# Side-chain replacements in a nanobody designed against a glutaredoxin

The target is a glutaredoxin from Myxococcales.

Target sequence: MSASIVVYRTRFCPYCIRANFLLKGKGVPFEEIDVSGDLERRAWLREATGQHTVPQIFINDRSIGGYSELSALDRSGQLDRLLAEEPQR

Starting nanobody, numbered sequentially rather than by an antibody scheme: EVQLVESGGGLVQPGGSLTLSCAASGFISSIDMTAWYRQAPGKKRELVAGIDNDGLIIYMDSVKGRFTISRDNAKNSVYLQMNSLRAEDTAVYYCAALISSPDDPFDYRAYWGQGTLVTVSS

Predicted starting complex, target first:
């Protein structure tokens, strides 16, 4: 069973596009949630992550942060290890 | 308002090359990223390549090493050099200007050209 990945994004956001391409390159399934104009979900994201930006990436229900954080995990090899973890039961 | 005009499409044999051009006019100082999308019949429009204001470039995996995006700021133009073309590259190619909303810097809109047809066929 693969890791559970959820990306909160807006439709044409350049950093969201980069995150999408990085995750596609890993060959793993992931969910994208479009929060364009969704003030309630944007507020929830700010409370959950401490950040008002997109993208916001969750892997196995853990906040990873945005594209910069995702990219750093990928460069260090830590992303591959995280993606290999089983989702929480 | 931003206007985009694509050109350079045509019929080419597998393994051939084409260069697409996207000329931007109007309120171009607001563009955050210029991207090429393509849409094959019966399929969703998909992003092929993009270049942002800092010159950072992205490519979809299937075109890496074959396509090159570049920008000429003096001509307000973005180019897509397509080499080693395959039948699966057949699509209408659209240039898009991705511009953040004045009300929300993380909410972007796309402004599209009319498209240019690329056909890769024997």
């Amino acid at each position: 069973m693969s890791a559970s990945i959820v990306v909160y994004r807006t439709r044409f956001c350049p950093y969201c596009i980069r995150a999408n391409f990085l995750l596609k390159g890993k060959g793993v399934p992931f969910e994208e949630i479009d929060v364009s104009g969704d003030l309630e979900r944007r507020a929830w994201l700010r409370e959950a992550t401490g950040q008002h930006t997109v993208p916001q990436i969750f892997i196995n229900d853990r906040s990873i942060g945005g594209y910069s954080e995702l990219s750093a995990l990928d460069r260090s090899g830590q992303l591959d290890r995280l993606l290999a973890e089983e989702p929480q039961r | 308002e931003v206007q985009l005009v694509e050109s350079g499409g045509g019929l080419v044999q597998p393994g051939g090359s084409l260069t697409l051009s996207c000329a931007a006019s109007g309120f171009i100082s607001s563009i955050d990223m210029t991207a090429w999308y393509r849409q094959a019949p019966g399929k969703k429009r998909e992003l092929v390549a993009g270049i942002d204001n800092d010159g950072l470039i992205i490519y979809m995996d299937s075109v890496k090493g074959r396509f090159t995006i570049s920008r000429d700021n003096a001509k307000n133009s973005v180019y897509l050099q397509m080499n080693s073309l395959r039948a699966e590259d057949t699509a209408v190619y659209y240039c898009a200007a991705l511009i953040s909303s004045p009300d929300d810097p993380f909410d972007y809109r796309a402004y599209w050209g009319q498209g240019t047809l690329v056909t890769v066929s024997s």

Nothing here is measured in a laboratory: both the structures and the effect of each replacement are computed predictions.

1. The first mutant changes D to L at position 107, in the binder's CDR3, where the aspartate only grazes target T10, S36 and G37. The calculation favors the replacement, and L107 enters the parent sequence. Leucine rests against target T10 and S36, which suggests that a nonpolar side chain covers this loop surface better than a carboxylate, a group that is costly to withdraw from water.

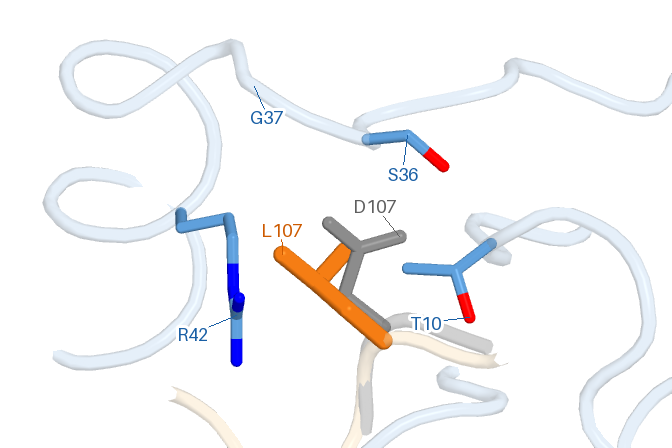
D to L at position 107 beside target T10, S36, G37 and R42, with the old side chain gray, the new one orange and target residues blue. Throughout, dashed lines are the polar contacts of just the one model drawn; some don't hold up in repeat predictions, and the text doesn't count them.

2. In CDR2, L to F at position 56 replaces a leucine lying against target R18. This mutant is favored and becomes the parent sequence. F56 keeps the contact, and binder D54 gains a salt bridge to the same arginine, although binder M60 leaves target F21. A flat aromatic ring probably suits arginine better than a branched chain does, since it can stack with the positively charged guanidinium group.

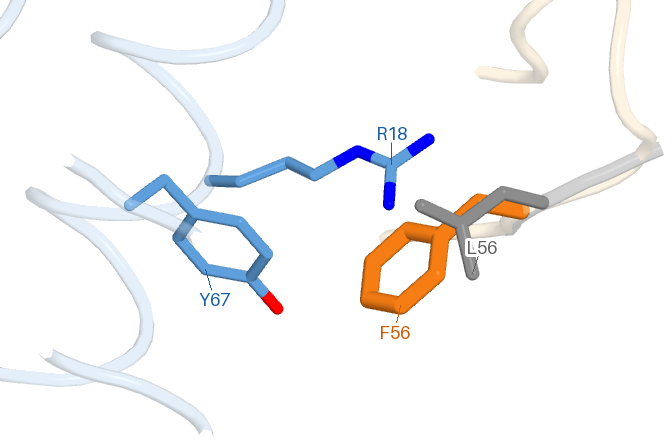
L to F at position 56, with target R18 and Y67.

3. Y to E at position 108 alters a CDR3 tyrosine that sits against target F12, C13 and P14. The calculation strongly disfavors it, so Y108 stays. Glutamate touches target T10 and F12 and hydrogen bonds to T10 and the F12 backbone, but no longer reaches C13 or P14. Contacts shift elsewhere too: some new ones form, while binder L47 and I58 lose target I17 and binder F106 loses its backbone hydrogen bond to target T10. The added polar bonds apparently cannot substitute for a ring covering this hydrophobic patch.

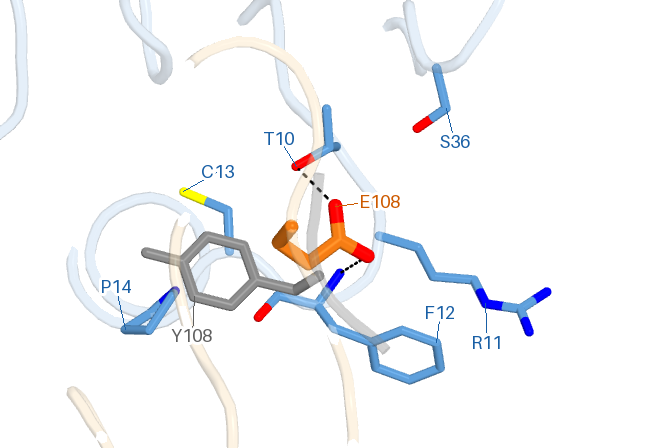
Y to E at position 108, with target T10, R11, F12, C13, P14 and S36.

4. This mutant combines F to Y at position 56, where the ring meets target R18, with A to M at position 110, where a CDR3 alanine meets target F12. The pair is strongly disfavored, and neither replacement is kept. No reliable arrangement of the complex emerges, so new contacts cannot be described. Crowding by the longer methionine is one possibility, but this mutant alone cannot separate the replacements.

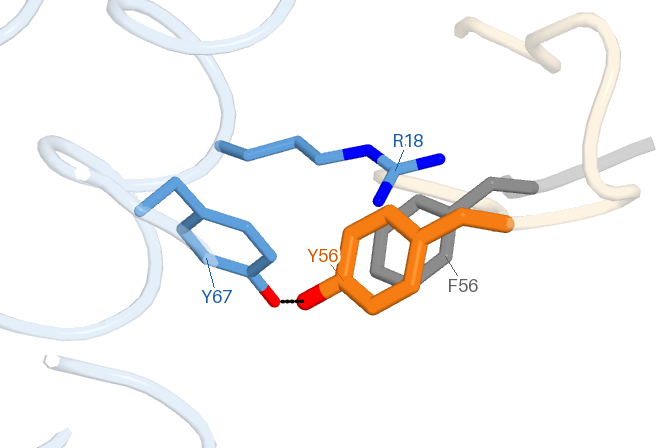
F to Y at position 56, with target R18 and Y67.

5. D to W at position 54 is paired with L to Q at position 107. In the parent sequence, D54 of CDR2 forms a salt bridge with target R18, and L107 contacts target T10 and S36. Disfavored by the calculation, the mutant is set aside. W54 finds no consistent partner on the target, and Q107 retains only S36. Either the lost charge pair or the reduced packing could be responsible.

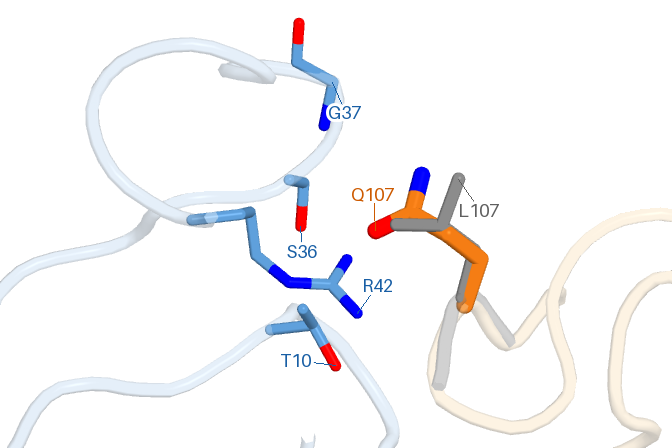
L to Q at position 107, with target T10, S36, G37 and R42.

6. F to D at position 56 puts an acid in place of the ring that lies against target R18. The calculation disfavors this replacement, and F56 remains. D56 makes a backbone hydrogen bond to R18 and binder M60 returns to target F21, but the salt bridge from binder D54 disappears. With binder D52 and D54 already nearby, another negative charge probably offers the arginine less than an aromatic face does.

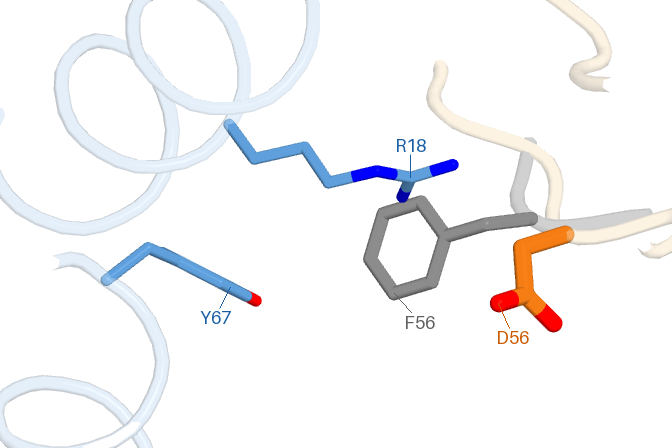
F to D at position 56, with target R18 and Y67.

7. F to Y at position 56 now appears alone, adding a hydroxyl to the ring beside target R18. The calculation is essentially indifferent, and the parent sequence keeps phenylalanine. Tyrosine preserves the R18 contact and adds a hydrogen bond to target Y67 without evident benefit, so the ring itself seems to be what matters. This also points to M110 as the likelier source of the loss in mutant 4.

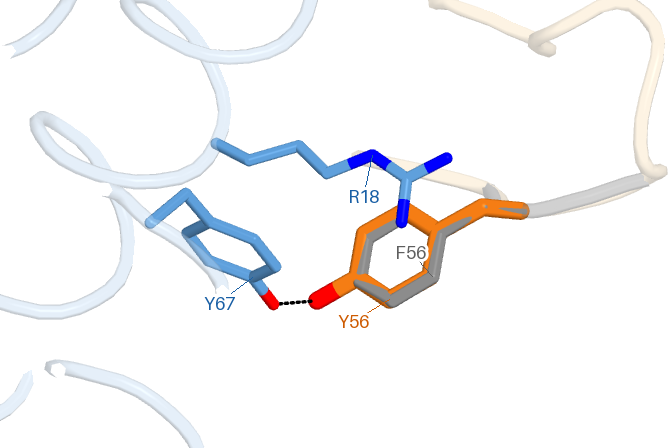
F to Y at position 56, shown beside target R18 and Y67.

8. In CDR1, M to L at position 33 changes a side chain in contact with target P14. The mutant is disfavored, leaving M33 in place. Leucine still touches P14, but binder D54 loses its salt bridge to target R18, and binder I58 parts from target I17. The shorter, branched side chain may seat the binder a little differently from flexible methionine, at a cost to the neighboring CDR2.

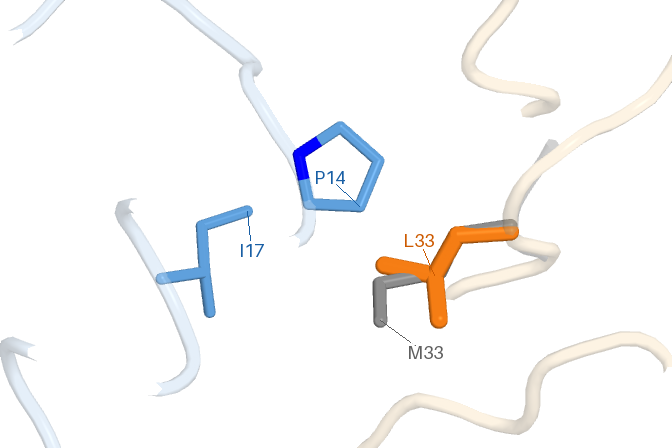
M to L at position 33, with target P14 and I17.

9. F to T at position 106 and Y to F at position 108 come together in CDR3. F106 lies against target T53 and V54 and makes a backbone hydrogen bond to target T10, while Y108 covers target F12, C13 and P14. The calculation favors the pair, and both pass into the parent sequence. T106 gives up T53, keeps the T10 bond and the V54 contact, and adds a hydrogen bond to target R42. F108 covers the same residues as tyrosine. The gain may come from the new polar contact, from a less polar ring on a hydrophobic patch, or from both.

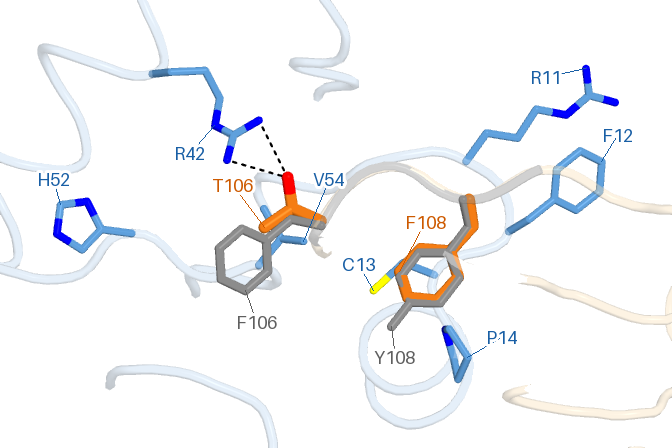
F to T at position 106 and Y to F at position 108, with target R11, F12, C13, P14, R42, H52 and V54.

10. D to N at position 32, in CDR1, accompanies F to I at position 56. The aspartate only brushes target P14, whereas the phenylalanine rests on target R18. This combination is disfavored and is not carried forward. N32 remains marginal and I56 still meets R18, but binder I58 loses target I17. Removal of the aromatic ring is a plausible cause, in keeping with mutant 2, although N32 may contribute.

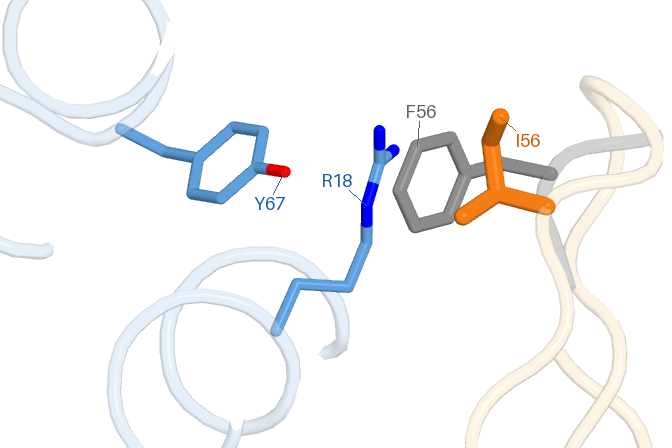
F to I at position 56, with target R18 and Y67.

11. D to F at position 52 replaces a CDR2 aspartate that forms a salt bridge with target R18. The calculation disfavors the mutant, so D52 is retained. The new ring contacts target P14 and R18, while target I17 gains binder M33 but loses binder L47 and I58. The added nonpolar contact seems not to repay the lost charge pair and the displaced neighbors. Whether a ring helps near R18 thus appears to depend on where it is placed.

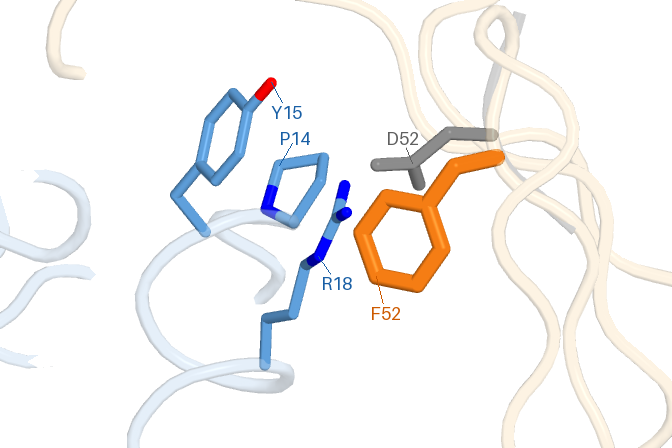
D to F at position 52, with target P14, Y15 and R18.

12. I to Y at position 58 enlarges a CDR2 side chain that sits against I17 and F21 on a target helix. The replacement is disfavored, and the parent sequence stands. Tyrosine touches the same residues, and binder M33 also reaches I17, so the contacts do not explain the result. The larger, more polar ring may simply fit this surface less well.

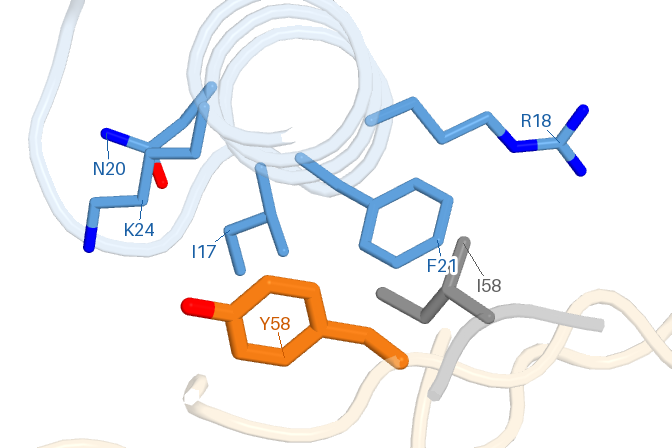
I to Y at position 58, with target I17, R18, N20, F21 and K24.

13. A to M at position 110 is made by itself, lengthening the small side chain that touches target F12. The calculation strongly disfavors it, and alanine stays. As with mutant 4, the binder cannot be placed on the target with confidence. Since binder L98, F108 and W112 also gather around F12, a reasonable inference is that position 110 has too little room for methionine.

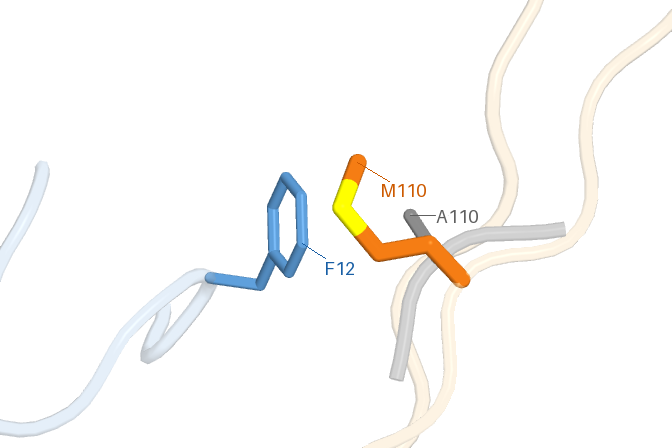
A to M at position 110, laid onto the earlier design's pose, with target F12.

14. T to W at position 106 is combined with L to D at position 107. T106 hydrogen bonds to target R42, makes a backbone hydrogen bond to T10 and touches V54, and L107 lies against target T10 and S36. The pair is disfavored, and both are dropped. W106 keeps the backbone bond and spreads over target H52, T53 and V54, while D107 keeps S36 and forms a salt bridge with R42. These additions apparently fail to offset the loss of the threonine's hydrogen bond, the leucine's contact with T10, or both.

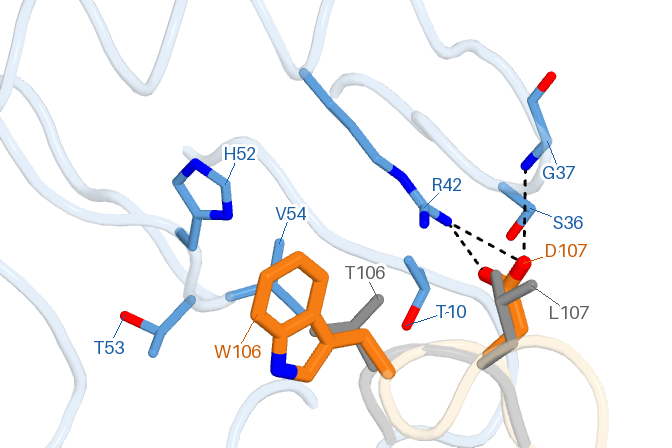
T to W at position 106 and L to D at position 107, with target T10, S36, G37, R42, H52, T53 and V54.

15. F to V at position 108 shrinks the side chain covering target F12, C13 and P14. This mutant is strongly disfavored by the calculation, and F108 is kept. Valine touches the same residues, so the identity of the partners does not account for the drop. Together with mutant 3, the result suggests that this patch needs the breadth of an aromatic ring, and that hydrophobicity alone is insufficient.

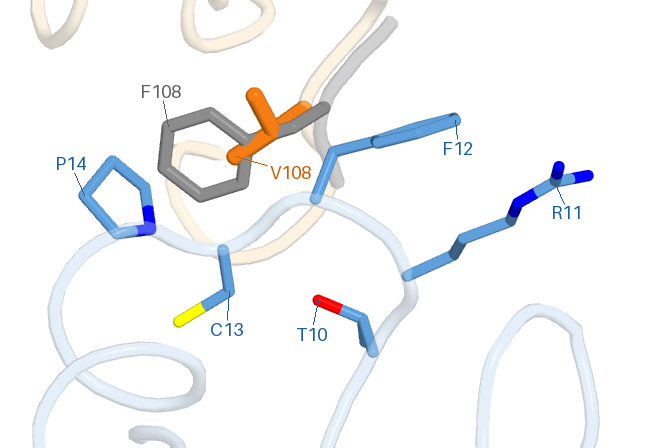
F to V at position 108, with target T10, R11, F12, C13 and P14.

16. F to V at position 56 substitutes a small branched side chain for the ring on target R18. The calculation disfavors it, and the parent sequence is unchanged. V56 still reaches R18, but binder I58 loses target I17, as it does in mutant 10. Every nonaromatic residue tried here belongs to a design less favored than its F56 counterpart, which supports the idea of a ring stacking with the arginine.

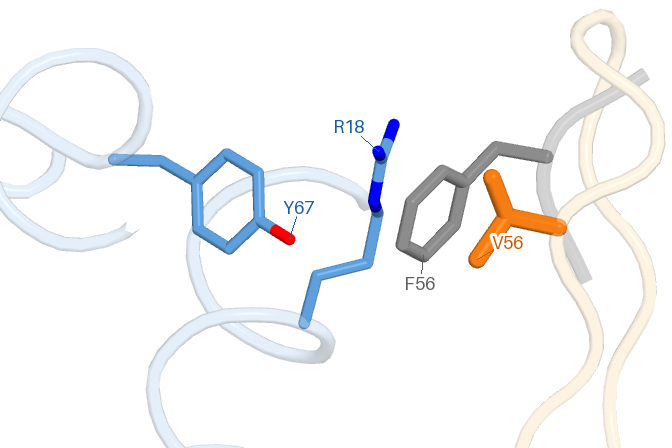
F to V at position 56, with target R18 and Y67.

17. I to V at position 58 trims a carbon from the side chain that meets target I17 and F21. The mutant is neither favored nor disfavored, and isoleucine remains. Valine holds on to F21 but falls short of I17. That contact therefore seems dispensable by itself, and its loss in earlier mutants may be a sign of altered seating more than a cause of their outcomes.

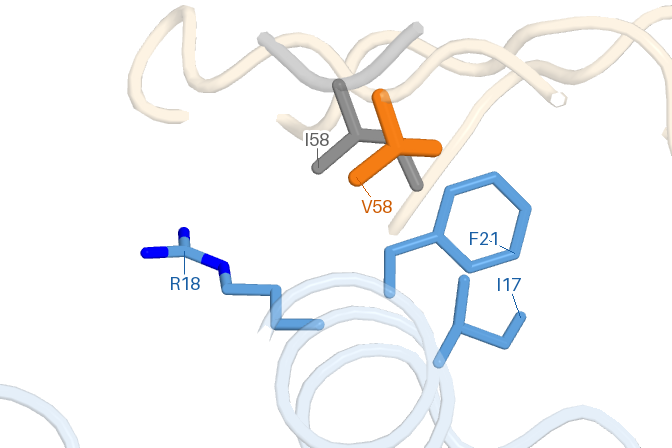
I to V at position 58, with target I17, R18 and F21.

18. L to H at position 98 places a polar ring in CDR3 where leucine touches target F12. The calculation shows no clear preference, so L98 is retained. Histidine maintains the contact and hydrogen bonds to the F12 backbone, and binder M33 picks up target I17. The new bond may roughly balance the cost of partly burying a polar group.

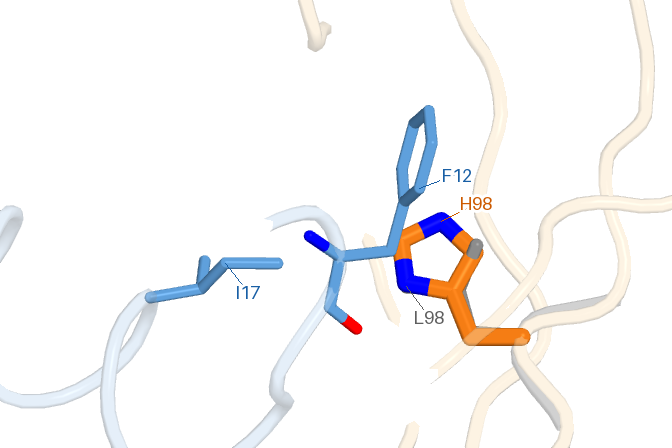
L to H at position 98, with target F12 and I17.

The best design overall is mutant 9, which carries L to F at position 56, F to T at position 106, D to L at position 107 and Y to F at position 108. The calculation strongly favors it over the starting nanobody, and its interface is predicted with moderate confidence.

Final sequence: EVQLVESGGGLVQPGGSLTLSCAASGFISSIDMTAWYRQAPGKKRELVAGIDNDGFIIYMDSVKGRFTISRDNAKNSVYLQMNSLRAEDTAVYYCAALISSPDDPTLFRAYWGQGTLVTVSS

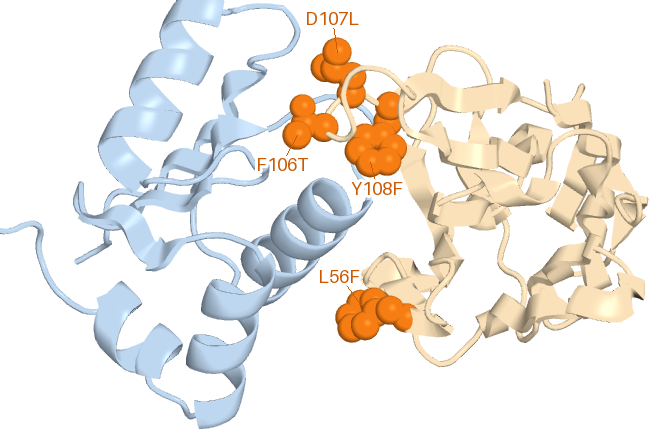
The final complex, with the target pale blue, the binder pale orange and the side chains that differ from the start as orange spheres.

For this target, the predictions favor a binder that closely covers the hydrophobic patch at target F12, C13 and P14. Binder position 108 calls for an aromatic ring, phenylalanine or tyrosine, and position 110 for a small residue such as alanine. Binder L98 and W112 complete the surroundings of target F12, with histidine tolerated at 98, and methionine is preferred to leucine at position 33, against target P14.

Around target R18, the predictions favor salt bridges from binder D52 and probably D54, together with phenylalanine or tyrosine at position 56. The adjoining helical surface at target I17 and F21 is met by binder L47, I58 and M60, and position 58 does best with isoleucine or valine. In CDR3, leucine at 107 suits target T10 and S36, and threonine at 106 reaches target R42, though its benefit is seen only together with binder F108.

The replacements most strongly disfavored are glutamate or valine at binder position 108 and methionine at 110. The predictions also argue against losing the ring at 56, exchanging the acid at 52 for a ring, and placing tyrosine at 58. An extra hydrogen bond or salt bridge is no assurance of better predicted binding, particularly when it comes at the expense of a well-fitted nonpolar side chain.